# Designing an antibody Fv against a PqqD family chaperone

The target was a lasso peptide biosynthesis PqqD family chaperone from Amycolatopsis halotolerans.

Target sequence: MATANDCVRAEKRELTLALQLSDHVTMTSVDDSVVLLDERKGRYWQLNSTAAGILRELVAGSRPEDLRDRLAAASGADRDTVERDMRDFVRQLQSAGLISGR

Starting Fv, with heavy (HC) and light (LC) chains each numbered sequentially: VH: QVQLQESGPGLVKPSETLSVTCTVSGGSSIGGFYYWGWIRQPPGKGLEWIGSIIGGRITFYNPSLKSRVTISVDTSKNQFSLKLSSVTAADTAVYYCARGGLDETGFGILIVLTYFDHWGQGTLVTVSS VL: DIQMTQSPSTLSASVGDSVTITCRASQSISSYLAWYQQKPGKAPKLLIYKASTLQSGVPSRFSGSGSGTEFTLTISSLQPDDFATYYCQQDDSYPYTFGQGTKLEIK

A model of the two together, with the target as the first chain:
């Protein structure tokens, strides 16, 4: 039978659409960083290497909880702190119209 | 302390190309994070945004001027230039170069804002026969 | 294009007065609005950005407010140096449009 973790993960995947860049947004890698350009508004965002890595993984379809756990392990940061920071990061990009889906 | 200085011919004949160059000094790189813009002001009138360049290579132009305008950079001289082709008397104005501001929104995100926190002194370009 | 409309076009006031200049956008620009001061023969000077944030070195008698489509610049206790032309600018979407200006004159 499925464990409680398996059920929770299944629900999250089923309720969450994959993240993708908005149609008017282009992403360019520069060394370890990323530049996002909103071609509709003419706005330019620069993401540092950590933020760029997170965005690349989520757009490629990595599960948020798996990415959270890898980031926490790599940095030594608390999992709840990493999860909050990732959530806030995604919300900022969504609010700016740079990404769509969940 | 960033400083911007416009240079170029003050008189251009109708149908020719207007050219102004902005030289940037004081530590900011044209290829860096700032939004570098051209704004003009006809004598006694208001301000019009012409276009800007971001990251040393990505340009946005006012759609009303897009067919006639080119903004280019010379990173080795830390300069960016405006060319406006096929000019008429309506293109007579003071031409300003300017730098956009920055805003940090958290978690390694920098927003390059399009308000202009530093301006050159301006240079008058007159289009006349 | 997002049209920016300033009112009034001209404003007469005395030293020590408080004045308010209004800027309206033809569609929501969130808080992406800047205010500039311009004196004759000089480049514009940034006063306020993000609708209400005071630029470094600008006196605290300048303040900005608003979001969405309606914005105000307030200058309290006018000084002689404040008689100039004032412009708003939206920086939400290109073309980054300016208001037509408000000339603040000494009464």
């Amino acid at each position: 039978m499925a464990t409680a973790n398996d059920c929770v993960r299944a629900e999250k995947r089923e309720l969450t659409l994959a993240l993708q860049l908005s149609d008017h947004v282009t992403m360019t890698s520069v060394d370890d960083s990323v530049v996002l350009l909103d071609e509709r508004k003419g706005r330019y965002w620069q993401l540092n290497s950590t933020a760029a890595g997170i965005l690349r993984e989520l757009v490629a379809g990595s599960r948020p909880e798996d990415l959270r756990d890898r980031l926490a392990a790599a940095s030594g940061a608390d999992r709840d702190t990493v999860e909050r920071d990732m959530r806030d990061f995604v919300r900022q990009l969504q609010s700016a119209g740079l990404i769509s889906g969940r | 302390q960033v400083q911007l200085q416009e240079s170029g011919p003050g008189l251009v004949k109708p149908s020719e190309t207007l050219s102004v160059t902005c030289t940037v000094s004081g530590g900011s790189s044209i290829g860096g994070f700032y939004y570098w813009g051209w704004i003009r002001q006809p004598p006694g009138k208001g301000l019009e945004w012409i276009g800007s360049i971001i990251g040393g290579r990505i340009t946005f132009y006012n759609p009303s001027l897009k067919s006639r305008v080119t903004i280019s950079v010379d990173t080795s001289k830390n300069q960016f230039s405006l060319k406006l082709s096929s000019v008429t008397a309506a293109d007579t104005a003071v031409y300003y170069c300017a730098r956009g501001g920055l805003d940090e929104t958290g978690f390694g995100i920098l927003i390059v804002l399009t308000y202009f926190d530093h301006w050159g002194q301006g240079t008058l370009v007159t289009v006349s026969s | 294009d997002i049209q920016m409309t300033q009112s009034p076009s001209t404003l007469s006031a005395s030293v020590g007065d408080s004045v308010t200049i209004t800027c309206r956008a033809s569609q929501s620009i969130s808080s992406y609005l800047a205010w500039y001061q311009q004196k004759p023969g000089k480049a514009p000077k940034l006063l306020i950005y993000k609708a209400s944030t005071l630029q470094s070195g600008v006196p605290s008698r300048f303040s900005g407010s608003g979001s969405g489509t309606e914005f105000t610049l307030t200058i309290s206790s006018l000084q002689p140096d404040d008689f100039a032309t004032y412009y708003c600018q939206q920086d939400d979407s290109y073309p980054y449009t300016f208001g037509q200006g408000t000339k603040l004159e000494i009464k």

All structures and effects on binding described here came from computation, not experiment.

## CDR-H3 and the neighboring loops

The first variant combined HC Gly55Lys, Ile109Arg and Leu113Tyr, and ranked level with the starting design, which remained the parent. In CDR-H2, Lys55 reached target Val30 and formed a salt bridge with Asp31. In CDR-H3, Arg109 kept isoleucine's packing against target Leu47 and Phe89, gave up Trp45 and hydrogen-bonded to Gln92, while HC Thr105 lost its own bond to that glutamine. Tyr113 found no lasting partner. Gains and losses may have canceled.

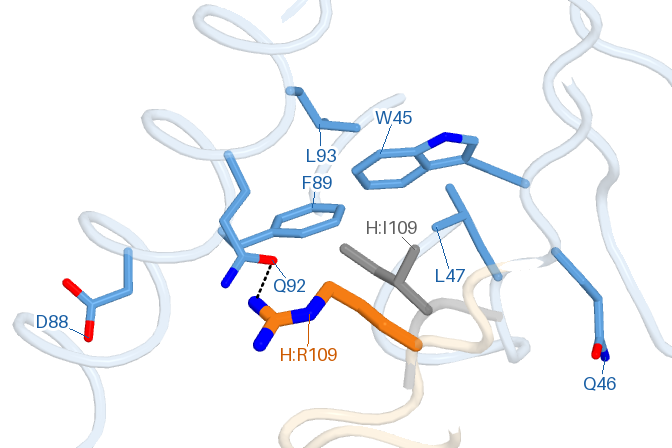
HC Ile109Arg near target Leu47, Phe89 and Gln92, with the old side chain gray, the new one orange and target residues blue. Each close-up shows one of several predicted models, with close polar atoms joined by dashes; a bond that most other predictions lack is treated as absent in the text.

LC Tyr32Ile with Ser93Gly was predicted to diminish binding. In the parent, Tyr32 of CDR-L1 lay against target Arg43, and Ser93 of CDR-L3 against Lys41. The variant could not be placed reliably on the target, so its contacts were unknown and neither change could be singled out.

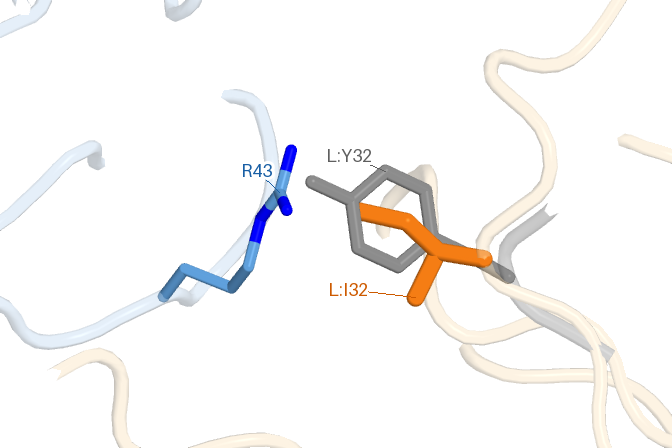
LC Tyr32Ile beside target Arg43.

HC Leu110Ile, in CDR-H3, ranked far better and became the parent. Both residues made a backbone-to-backbone hydrogen bond with Gln46, on a target strand. The gains appeared elsewhere: HC Tyr35 settled against target Gly42 and Tyr44, and HC Ile111 against Arg43. The loop may have seated itself differently, though the contacts at position 110 did not explain so large an effect.

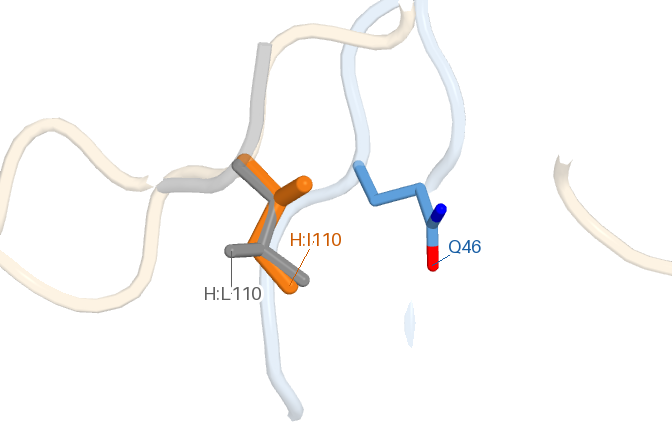
HC Leu110Ile beside target Gln46.

## The target's helix and strand edge

Pairing HC Tyr35Phe with Phe107Tyr was predicted to boost binding, and both changes were carried forward. At position 107 of CDR-H3, tyrosine kept the ring's contacts with Asp85, Asp88 and Phe89 on a target helix, reached Gln92 and added a hydrogen bond to Asp88. In CDR-H1, Phe35 stayed against target Tyr44 but lost the bond to the Gly42 backbone. Nearby, HC Phe33 gained target Val30 and Ser33, and HC Arg57 bonded to the Ser29 backbone. A hydroxyl suits an acidic neighbor, but the credit belonged to the pair.

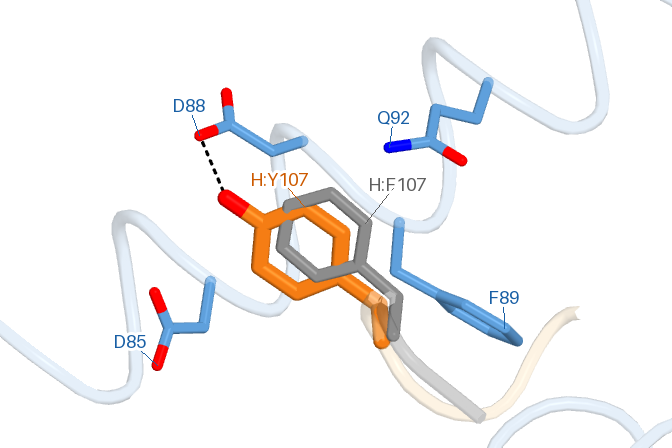
HC Phe107Tyr among target Asp85, Asp88, Phe89 and Gln92.

Replacing those same rings, through HC Phe35Ala and Tyr107Arg, gave a variant that ranked worse. Ala35 no longer reached target Tyr44. Arg107 formed a salt bridge with target Asp88 but lacked the tyrosine's broad contact with the helix, and HC Phe33 withdrew from target Val30, Ser33 and Val35. The new charge pair apparently could not make up for the lost aromatic packing.

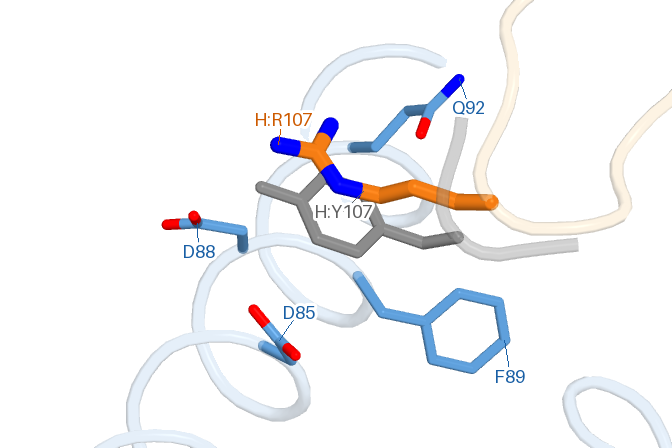
HC Tyr107Arg facing target Asp85, Asp88, Phe89 and Gln92.

HC Ile110Glu left predicted binding essentially unchanged, and isoleucine stayed. Glutamate lost the packing against target Gln46 but preserved the backbone hydrogen bond. This suggested that the position worked mainly through its main chain. It also argued against crediting isoleucine's earlier advantage simply to beta-branching, which glutamate lacks.

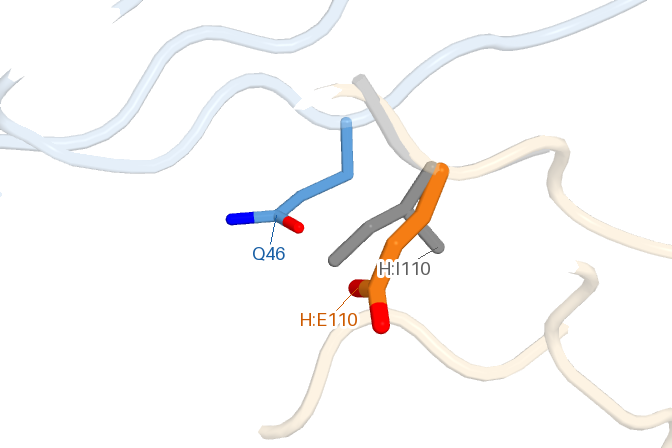
HC Ile110Glu next to target Gln46.

With HC Arg57Gly, the design ranked worse than the parent. This CDR-H2 arginine had hydrogen-bonded to the backbone of target Ser29 and rested on Val30, and glycine did neither. Farther away, HC Val112 lost target Trp45, and LC Tyr96 lost a bond to Tyr44. Removing the side chain may have cost both local contact and loop rigidity.

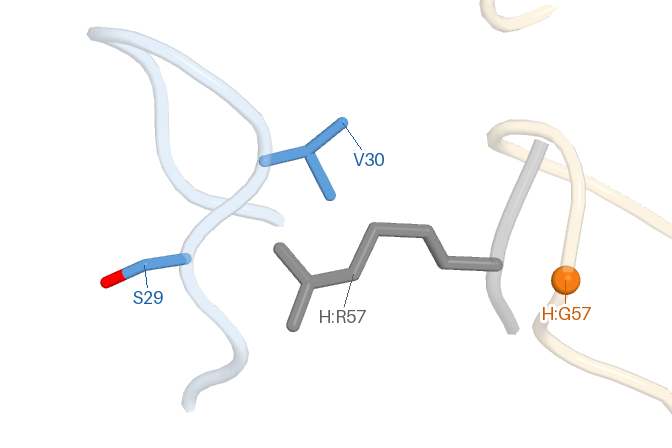
HC Arg57Gly near target Ser29 and Val30.

HC Ile109Leu together with LC Ser93Leu was predicted to diminish binding sharply. Ile109 had nestled among target Leu47, Phe89, Gln92 and Leu93, whereas LC Ser93 only grazed Lys41. No dependable model of the complex emerged. Leucine's shape might have fitted the hydrophobic patch poorly, but arginine had been accommodated there, and the earlier variant that altered LC Ser93 had also lacked a reliable placement. Either change could have been responsible.

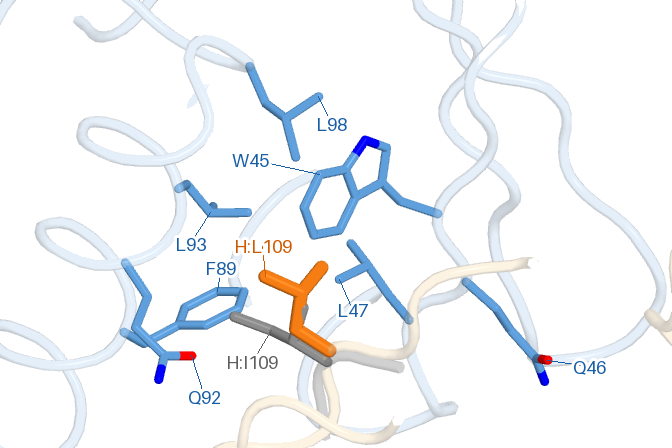
HC Ile109Leu among target Leu47, Phe89, Gln92 and Leu93.

The combination of HC Gly106Asn and LC Tyr32Thr ranked worse. Like the glycine, Asn106 in CDR-H3 merely brushed target Gln92, but its neighbor HC Thr105 lost the hydrogen bond to that residue. LC Thr32 scarcely reached target Arg43, which tyrosine had both hydrogen-bonded and packed against, and the salt bridge from LC Asp92 to Arg43 disappeared too. With losses on both chains, the cause remained open.

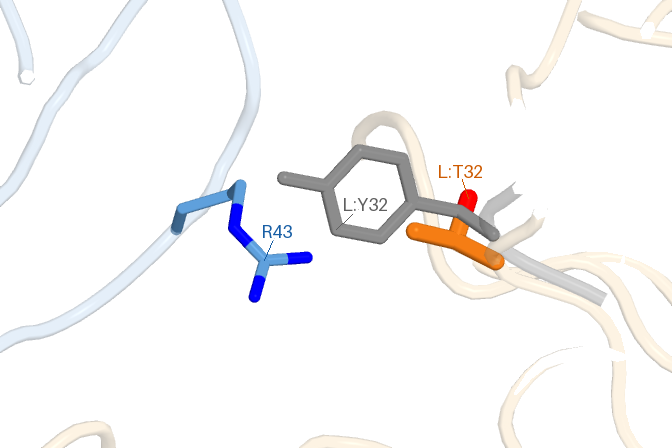
LC Tyr32Thr beside target Arg43.

## Around target Tyr44

Two CDR-H2 changes, HC Ile54Val and Phe60Tyr, made no appreciable difference to the ranking and were not kept. Val54 touched target Tyr44 as isoleucine had. Tyr60 exchanged phenylalanine's packing on target Leu37 and Tyr44 for contact with Gly42 and a hydrogen bond to the Glu39 backbone. HC Thr114 and LC Tyr96 also let go of Tyr44, perhaps offsetting the new bond.

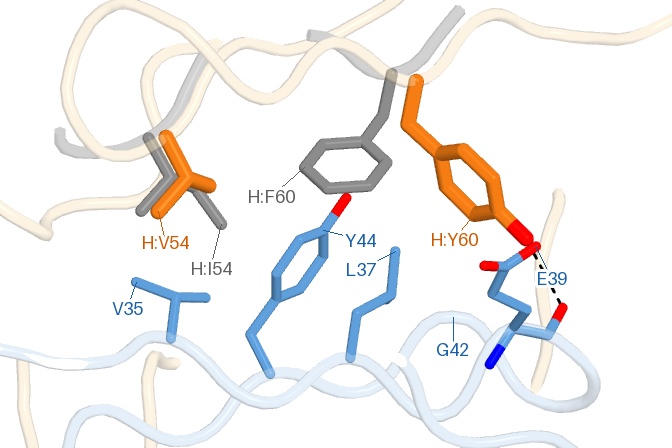
HC Phe60Tyr and Ile54Val with target Leu37, Glu39, Gly42 and Tyr44.

A variant carrying HC Tyr107Arg, Ile110Pro and Val112Pro ranked far worse. In the parent, the backbones of Ile110 and Val112 paired with target Gln46 and Tyr44, much as neighboring strands do in a sheet. Proline has no amide hydrogen to donate and restricts the backbone, so it plausibly broke this pairing, while arginine removed the ring that had lain on the helix. Without a trustworthy model of the complex, this remained an inference.

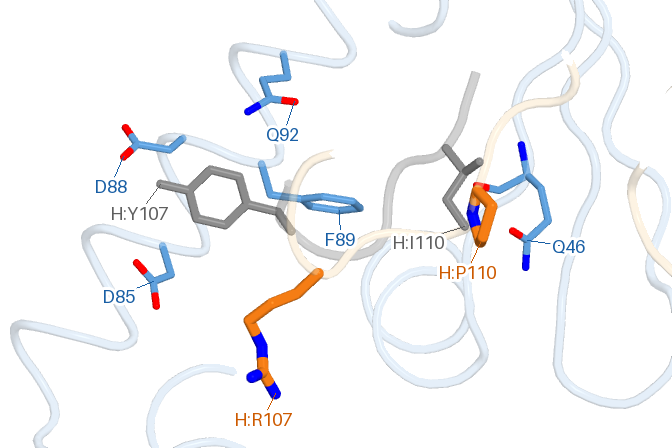
HC Tyr107Arg and Ile110Pro, overlaid on the parent's pose, near target Gln46, Asp88 and Phe89.

HC Ile54Val, this time with Phe60Ser, was predicted to boost binding, and the pair entered the parent. Val54 lay against target Val35 as well as Tyr44. Ser60 gave up the ring's packing and hydrogen-bonded to Tyr44, which again lost its bond to LC Tyr96. Because Val54 had been neutral alongside Tyr60, the comparison pointed to serine, at least with valine present. A small hydroxyl-bearing residue seemed to suit the target tyrosine better than another ring.

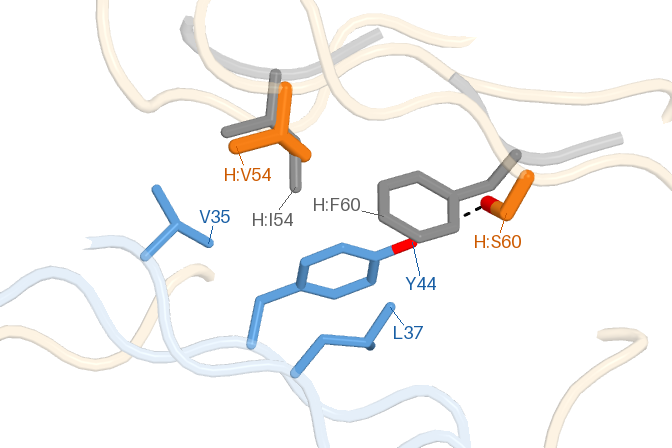
HC Ile54Val and Phe60Ser around target Val35, Leu37 and Tyr44.

Changing CDR-H3 by HC Thr105Ile, Ile110Thr and Val112Ile produced a variant that ranked better and became the next parent. Ile105 lost the hydrogen bond to target Gln92, and Thr110 lost the packing on Gln46, but the backbone bonds from positions 110 and 112 held. The larger Ile112 covered target Gln46 in addition to Tyr44 and Trp45. Fuller packing along the strand was a plausible explanation, though no change was tested alone.

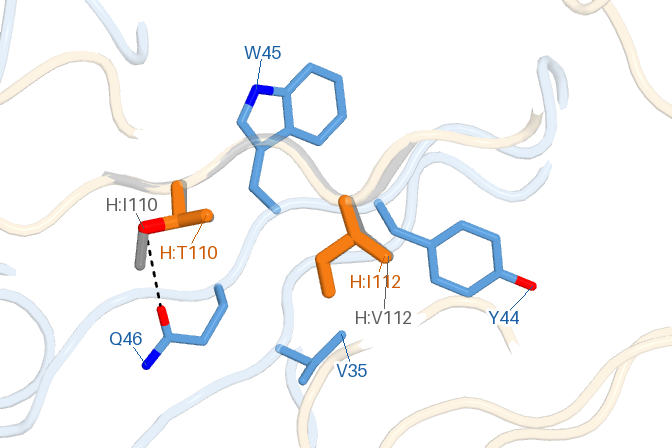
HC Val112Ile and Ile110Thr along target Tyr44, Trp45 and Gln46.

## The light chain and the rim of the site

LC Tyr32Leu ranked about the same as the parent and was not adopted. Leucine lost the hydrogen bond to target Arg43 and made only glancing contact with it. The tyrosine's interactions thus seemed dispensable here, a caution against blaming position 32 alone for the earlier paired variants.

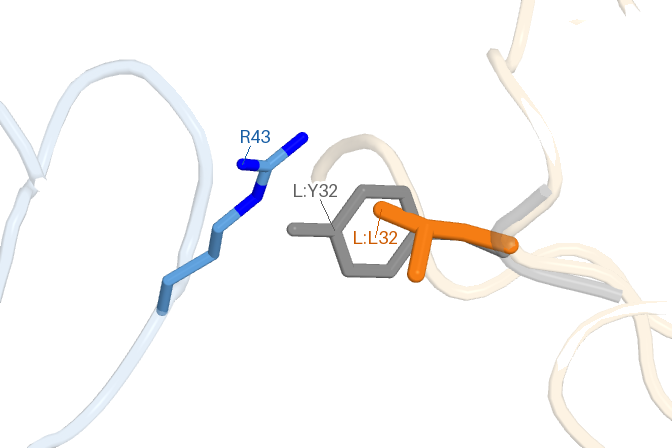
LC Tyr32Leu next to target Arg43.

Predicted binding also held steady with LC Tyr94Glu, in CDR-L3, so the parent stood. Glutamate preserved the backbone hydrogen bond to target Lys41 and touched Gly42, while LC Tyr96 lost its packing on that glycine. No salt bridge formed despite the nearby lysine. Here too, the main chain appeared to matter more than the side chain.

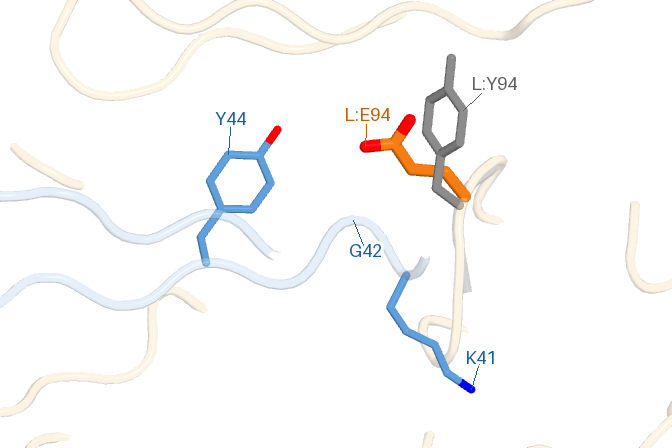
LC Tyr94Glu near target Lys41, Gly42 and Tyr44.

On its own, HC Gly108Ser in CDR-H3 was predicted to diminish binding. The backbone bond to target Asn48 survived, but the adjacent HC Tyr107 lost its packing on target Asp85 and Asp88, along with its hydrogen bond to Asp88. Glycine probably allowed a close approach or backbone turn that positioned the ring on the helix.

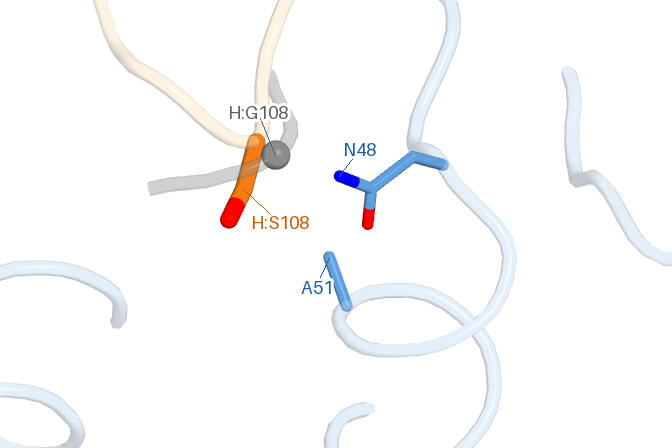
HC Gly108Ser beside target Asn48 and Ala51.

LC Asp92Gly ranked neither better nor worse, and aspartate was retained. The change removed CDR-L3's salt bridges to target Lys41 and Arg43 but kept the backbone hydrogen bond to Arg43, and LC Tyr94 gained a backbone bond with target Arg40. That bond may have compensated, or the salt bridges may have contributed little, as is common near solvent.

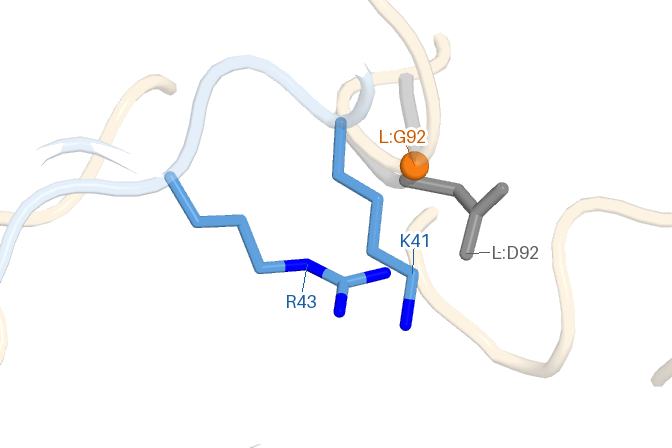
LC Asp92Gly with target Lys41 and Arg43.

HC Arg57Pro and Ile111Ala, combined with LC Tyr32Phe, ranked on a par with the parent and were set aside. Pro57 traded the bond to target Ser29 for packing on Val30, a contact glycine had not offered. Ala111 rested on target Trp45, which isoleucine had only skimmed, and LC Phe32 stayed against Arg43 without the hydrogen bond. HC Ile105 gained target Trp45 and Gln92 as HC Ile109 lost Leu47 and Gln92, so the exchanges may have balanced.

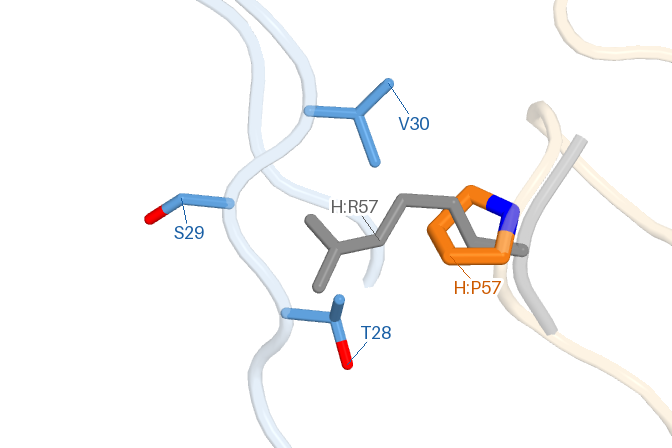
HC Arg57Pro near target Thr28, Ser29 and Val30.

## What the target wants from a binder

The best design overall carried HC Tyr35Phe, Ile54Val, Phe60Ser, Thr105Ile, Phe107Tyr, Leu110Thr and Val112Ile. It ranked far better than the start, and its interface was predicted with confidence.

Final sequence: VH: QVQLQESGPGLVKPSETLSVTCTVSGGSSIGGFYFWGWIRQPPGKGLEWIGSIVGGRITSYNPSLKSRVTISVDTSKNQFSLKLSSVTAADTAVYYCARGGLDEIGYGITIILTYFDHWGQGTLVTVSS VL: DIQMTQSPSTLSASVGDSVTITCRASQSISSYLAWYQQKPGKAPKLLIYKASTLQSGVPSRFSGSGSGTEFTLTISSLQPDDFATYYCQQDDSYPYTFGQGTKLEIK

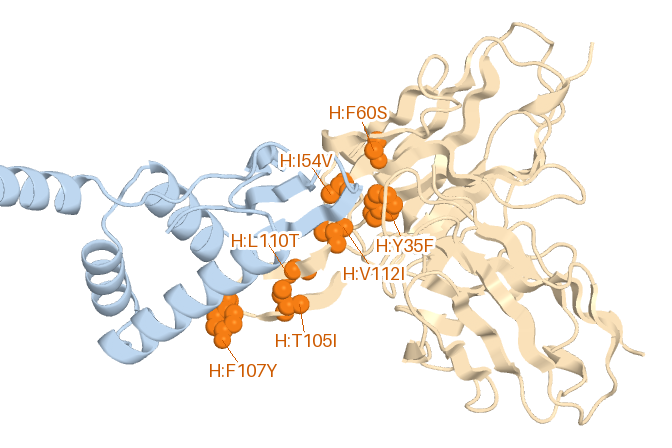
The whole final complex, with the target pale blue, the binder pale orange and side chains that differ from the start as orange spheres.

The predictions favored a CDR-H3 whose backbone paired with the target, through HC 108 to Asn48, HC 110 to Gln46 and HC 112 to Tyr44. Glycine was preferred to serine at HC 108. Isoleucine, glutamate and threonine were all accommodated at HC 110, where leucine fared much less well. The best design placed isoleucine at HC 112 along the strand and at HC 109 against target Leu47, Phe89 and Leu93, with tyrosine at HC 107 lying on the helix and bonding to Asp88.

Around target Tyr44, the favored arrangement was an aromatic ring at HC 35, an aliphatic residue at HC 54 and a small hydroxyl at HC 60. HC 57 seemed to need a side chain able to reach target Ser29 or Val30. The light chain held target Lys41 to Arg43 largely through backbone bonds and tolerated individual changes at LC 32, 92 and 94.

The predictions argued against glycine at HC 57 and serine at HC 108. With less certainty, since these changes came in combinations, they also disfavored prolines in the pairing strand, replacing the rings at HC 35 and 107, and altering LC Ser93.